Client: How does a nanobody grip a site that mixes greasy side chains, exposed strand backbone and acidic loop residues? The target is SsgA, a Streptomyces sporulation and cell division protein.

Target sequence: MTEPPDVEALRVPTTAFVMLARDDGAMVAAELVYRPQDCLAVGVALLGPGGTKVVWTFAWELLARGLMGPAGDGDIIVRPAPGPVAGVEVALVAPSVAALRLPACDVATIVRRIRARDGVDEHRIAPALDRELAAITNSV

Starting nanobody: QLQLVESGGGLVQAGGSMRLSCAASGSTSTYAMGWHRQAPGKQRELVAAIQGSLIIQDDSVKGRFTISRDNTKNTVYLQMNSLKVEDTAVYYCARAEDPLGPPDYWGQGTQVTVSS

Consultant: It has to cover nonpolar surface while satisfying the polar groups it buries. At the start, binder Ile55, Gln57 and Asp59 pair backbone to backbone with target Thr57, Val55 and Lys53, while CDR3 reaches target Leu20 and the loop around Ser96. Numbering runs sequentially along each chain, not by an antibody scheme. Every structure and binding verdict here comes from computation, not experiment.

Client: What does the binder mutation p.Asp98Ser do in CDR3?

Consultant: It is predicted to weaken binding. Binder Asp98 hydrogen-bonds to target Ser96 and the backbone of Ala21, Val97 and Ala98. With serine, the model cannot place the binder reliably, so the loss of that network is only a plausible explanation.

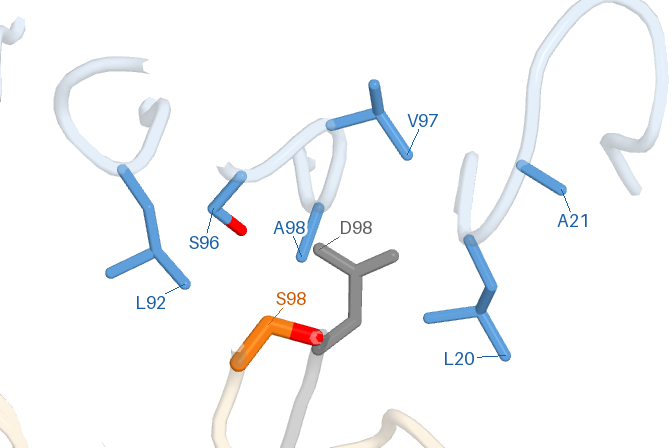
The p.Asp98Ser site, with the old side chain gray, the new one orange, and target residues including Ala21, Ser96, Val97 and Ala98 blue. Each close-up shows one of several predicted models, with close polar atoms joined by dashes; the discussion ignores those that don't recur across predictions.

Client: And p.Leu54Val, in CDR2?

Consultant: Predicted affinity is about the same. Leucine rests against target Trp56 and Leu92, and valine against Ile76 and Leu92, apparently an even hydrophobic trade. The starting design remains the parent sequence, the best so far, on which each step builds.

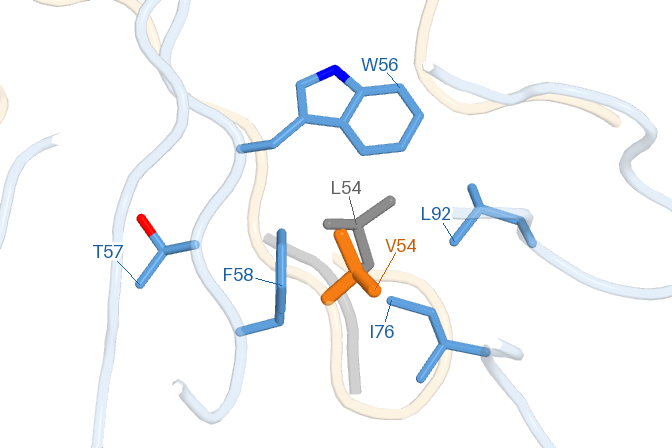
The p.Leu54Val site with target Trp56, Ile76 and Leu92.

Client: What about p.Gln51Arg, also in CDR2?

Consultant: Predicted binding is stronger, and the parent sequence takes it. Glutamine only grazes target Leu92 and Ser96, whereas arginine hydrogen-bonds to the backbone of target Val93. Binder Ile76 contact comes from Leu54, which now reaches that target residue. These gains seem to outweigh the three bonds to target backbone that binder Asp98 loses.

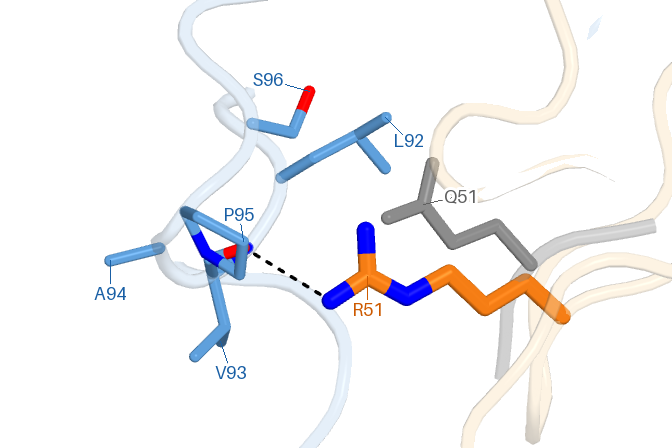
The p.Gln51Arg site with target Leu92, Val93 and Ser96.

Client: How does p.Glu97Leu fare in CDR3?

Consultant: The modelled interaction gets stronger, so it is kept. The contacts do not explain why: leucine touches target Pro95 less than glutamate does, and binder Leu100 loses target Trp56. Removing a charge beside nonpolar surface may help.

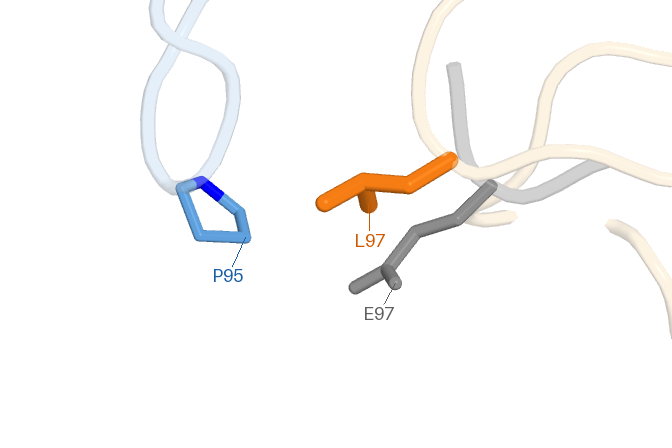
The p.Glu97Leu site with target Pro95.

Client: What follows from p.Ile56Leu in CDR2?

Consultant: Predicted affinity is lower, and isoleucine stays. Leucine keeps target Trp56 and adds Val54, while binder Leu100 regains target Trp56, so lost contact is no explanation. Perhaps isoleucine's branching at the beta carbon better suits this paired strand.

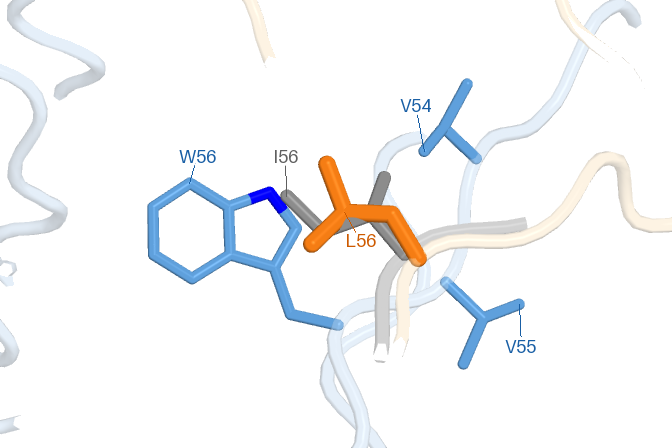
The p.Ile56Leu site with target Val54, Val55 and Trp56.

Client: And p.Leu100Asp in CDR3?

Consultant: Predicted binding is far weaker, so it is dropped. Leucine lies against target Leu20, but aspartate only brushes Leu20 and Trp56. A carboxylate probably pays to shed water here without finding a polar partner.

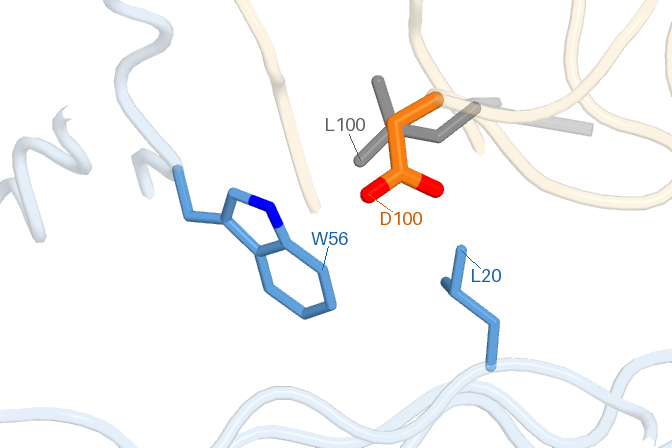
The p.Leu100Asp site with target Leu20 and Trp56.

Client: What does p.Gln57Phe do in CDR2?

Consultant: That variant is less likely to bind, by the model, and glutamine stays. Both residues make the same backbone hydrogen bond with target Val55, so the contacts leave the decline unexplained.

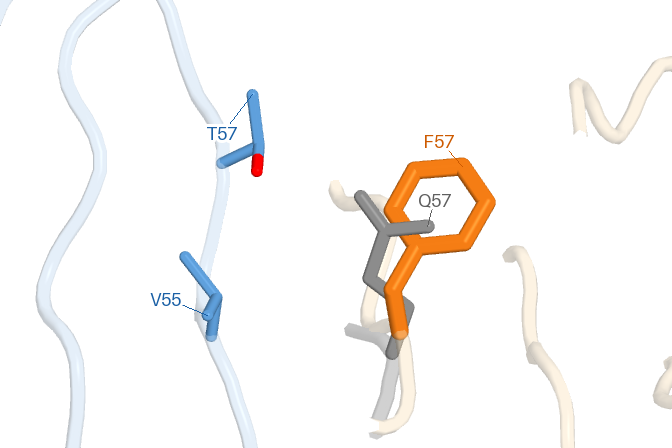
The p.Gln57Phe site with target Val55 and Thr57.

Client: How about p.Ala32Phe in CDR1?

Consultant: It is predicted to strengthen binding and joins the parent sequence. Alanine has no lasting contact, while phenylalanine reaches target Leu92, and binder Thr30 now meets target Pro95. The ring plausibly covers hydrophobic surface that a methyl group cannot reach.

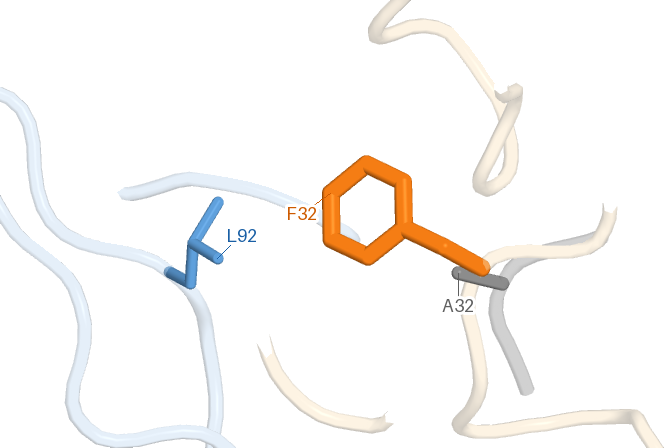
The p.Ala32Phe site with target Leu92.

Client: What happens with p.Asp98Asn?

Consultant: The modelled interaction gets weaker, so aspartate remains. In this parent sequence it only skims target Leu20, Ser96, Val97 and Ala98, and asparagine holds no consistent contact. Binder Leu97 shifts from target Pro95 to Val97, and binder Arg51 gains a bond to the Pro95 backbone. Given the similar sizes of aspartate and asparagine, the charge may matter.

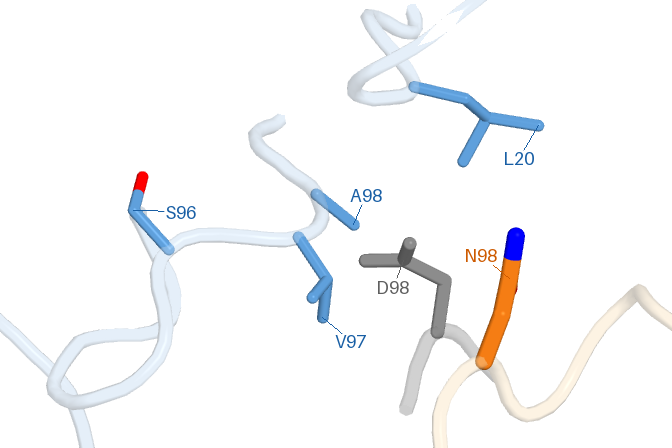
The p.Asp98Asn site with target Leu20, Ser96, Val97 and Ala98.

Client: And p.Leu97Thr/p.Asp98Val together?

Consultant: Predicted affinity is lower, and neither is kept. Threonine gives up leucine's packing against target Pro95 and Ser96 and its backbone hydrogen bond to Ser96. Valine gains contact with target Leu20, apparently too little to compensate, though this step cannot separate the two effects.

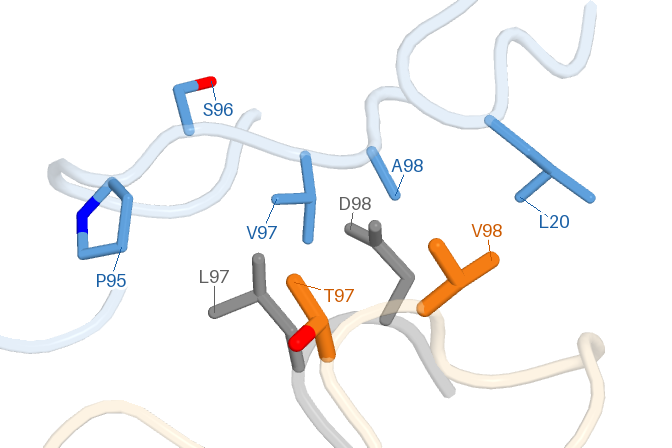
The p.Leu97Thr/p.Asp98Val sites with target Leu20, Pro95 and Ser96.

Client: What about p.Phe32Trp/p.Asp98Gly?

Consultant: The pair is predicted to weaken binding greatly and is discarded. Phenylalanine's contact with target Leu92 and aspartate's light loop contacts give way to a complex too uncertain to interpret. Tryptophan might crowd the site, or glycine might loosen CDR3.

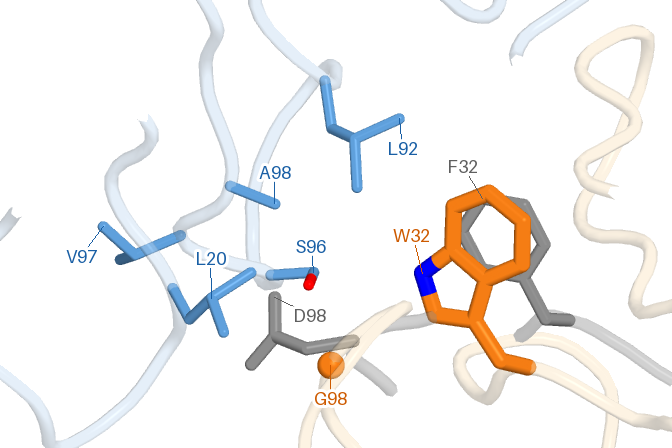
The p.Phe32Trp/p.Asp98Gly sites with target Leu20, Leu92 and Ser96.

Client: How does p.Ile56Thr fare?

Consultant: Predicted binding is essentially unchanged, and the parent sequence keeps isoleucine. Both residues sit against target Trp56. Threonine is beta-branched and leucine is not, which supports the idea that shape matters more than greasiness here.

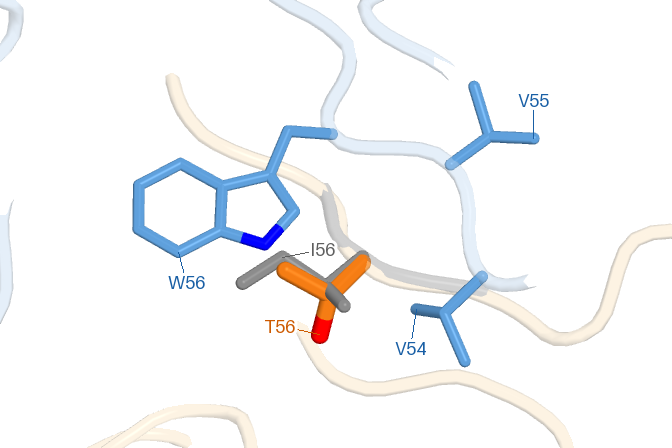
The p.Ile56Thr site with target Val54, Val55 and Trp56.

Client: What does the reversal p.Arg51Gln do?

Consultant: Predicted affinity falls, so arginine stays. The bond to the backbone of target Val93 disappears, leaving glutamine a glancing contact with target Asp75. This again suggests that arginine's long reach is useful.

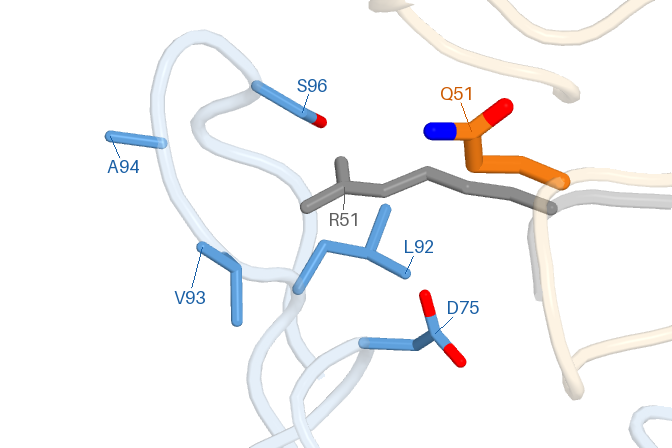
The p.Arg51Gln site with target Asp75 and Val93.

Client: And p.Arg51Ile/p.Ile55Lys, both in CDR2?

Consultant: By the model, this variant is less likely to bind, and it is set aside. Isoleucine cannot make arginine's bond to target Val93 and scarcely meets Asp75 and Leu92, while lysine preserves the backbone pairing with target Thr57. Contacts also shift elsewhere, with binder Pro99 moving from target Leu92 to Leu20. Losing arginine is a likely cause, but lysine is never tested alone.

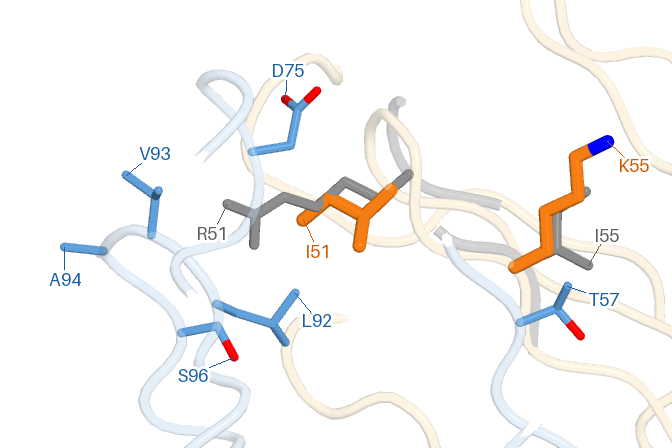
The p.Arg51Ile/p.Ile55Lys sites with target Thr57, Asp75, Leu92 and Val93.

Client: What about p.Leu54Ile/p.Gly101Ala, in CDR2 and CDR3?

Consultant: The modelled interaction gets stronger, and both are carried forward. Isoleucine retains target Trp56 and Ile76 but loses Phe58 and Leu92, while binder Arg51 gains a bond to the backbone of target Asp75. Neither glycine nor alanine steadily touches the target. A reseated CDR2 or a stiffer CDR3 could be responsible, so neither mutation gets sole credit.

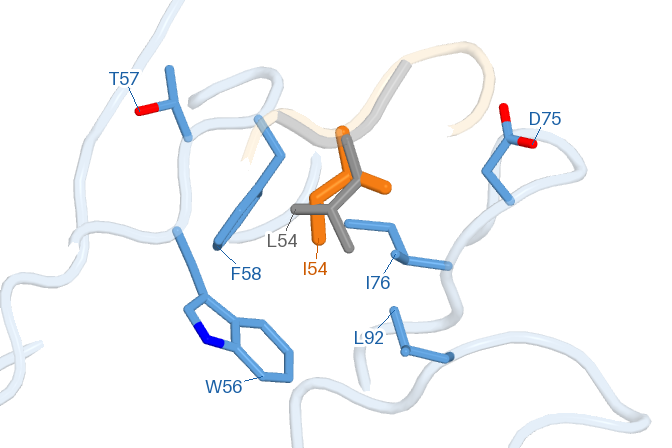
The p.Leu54Ile site with target Trp56, Phe58, Asp75, Ile76 and Leu92.

Client: Which design comes out best overall?

Consultant: The one carrying p.Ala32Phe/p.Gln51Arg/p.Leu54Ile/p.Glu97Leu/p.Gly101Ala. Its predicted binding is far stronger than the starting design's, and its interface is modelled with confidence.

Final sequence: QLQLVESGGGLVQAGGSMRLSCAASGSTSTYFMGWHRQAPGKQRELVAAIRGSIIIQDDSVKGRFTISRDNTKNTVYLQMNSLKVEDTAVYYCARALDPLAPPDYWGQGTQVTVSS

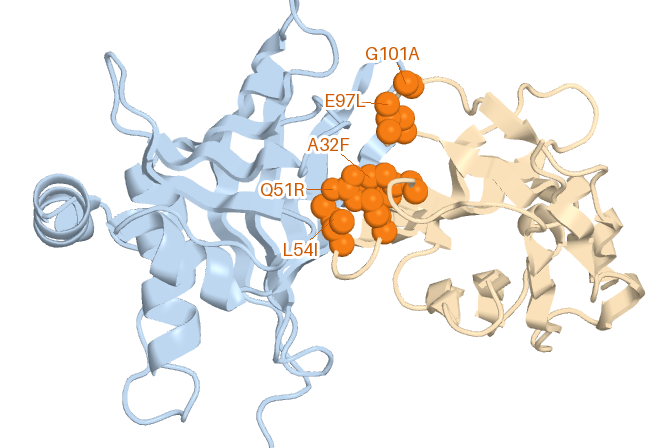
The whole final complex, with the target pale blue, the binder pale orange, and side chains that differ from the start as orange spheres.

Client: So what does this target want from a binder?

Consultant: The predictions favor backbone pairing from binder positions 55, 57 and 59 to the target strand, with a beta-branched residue at 56. Around that pairing they favor hydrophobic binder side chains: Phe32 on target Leu92, an aliphatic residue at 54 by target Trp56 and Ile76, Leu97 on target Pro95, and Leu100 on target Leu20.

The preferred polar anchors are binder Arg51, bonding to the backbone of target Asp75 and Val93, and binder Asp98, bonding to that of target Val97 and Ala98. Binder Ser53, never varied, engages target Asp73 and Asp75.

The predictions argue against aspartate at binder position 100, leucine at 56, phenylalanine at 57, and replacing Arg51 or Asp98, particularly when glycine at 98 is combined with tryptophan at 32.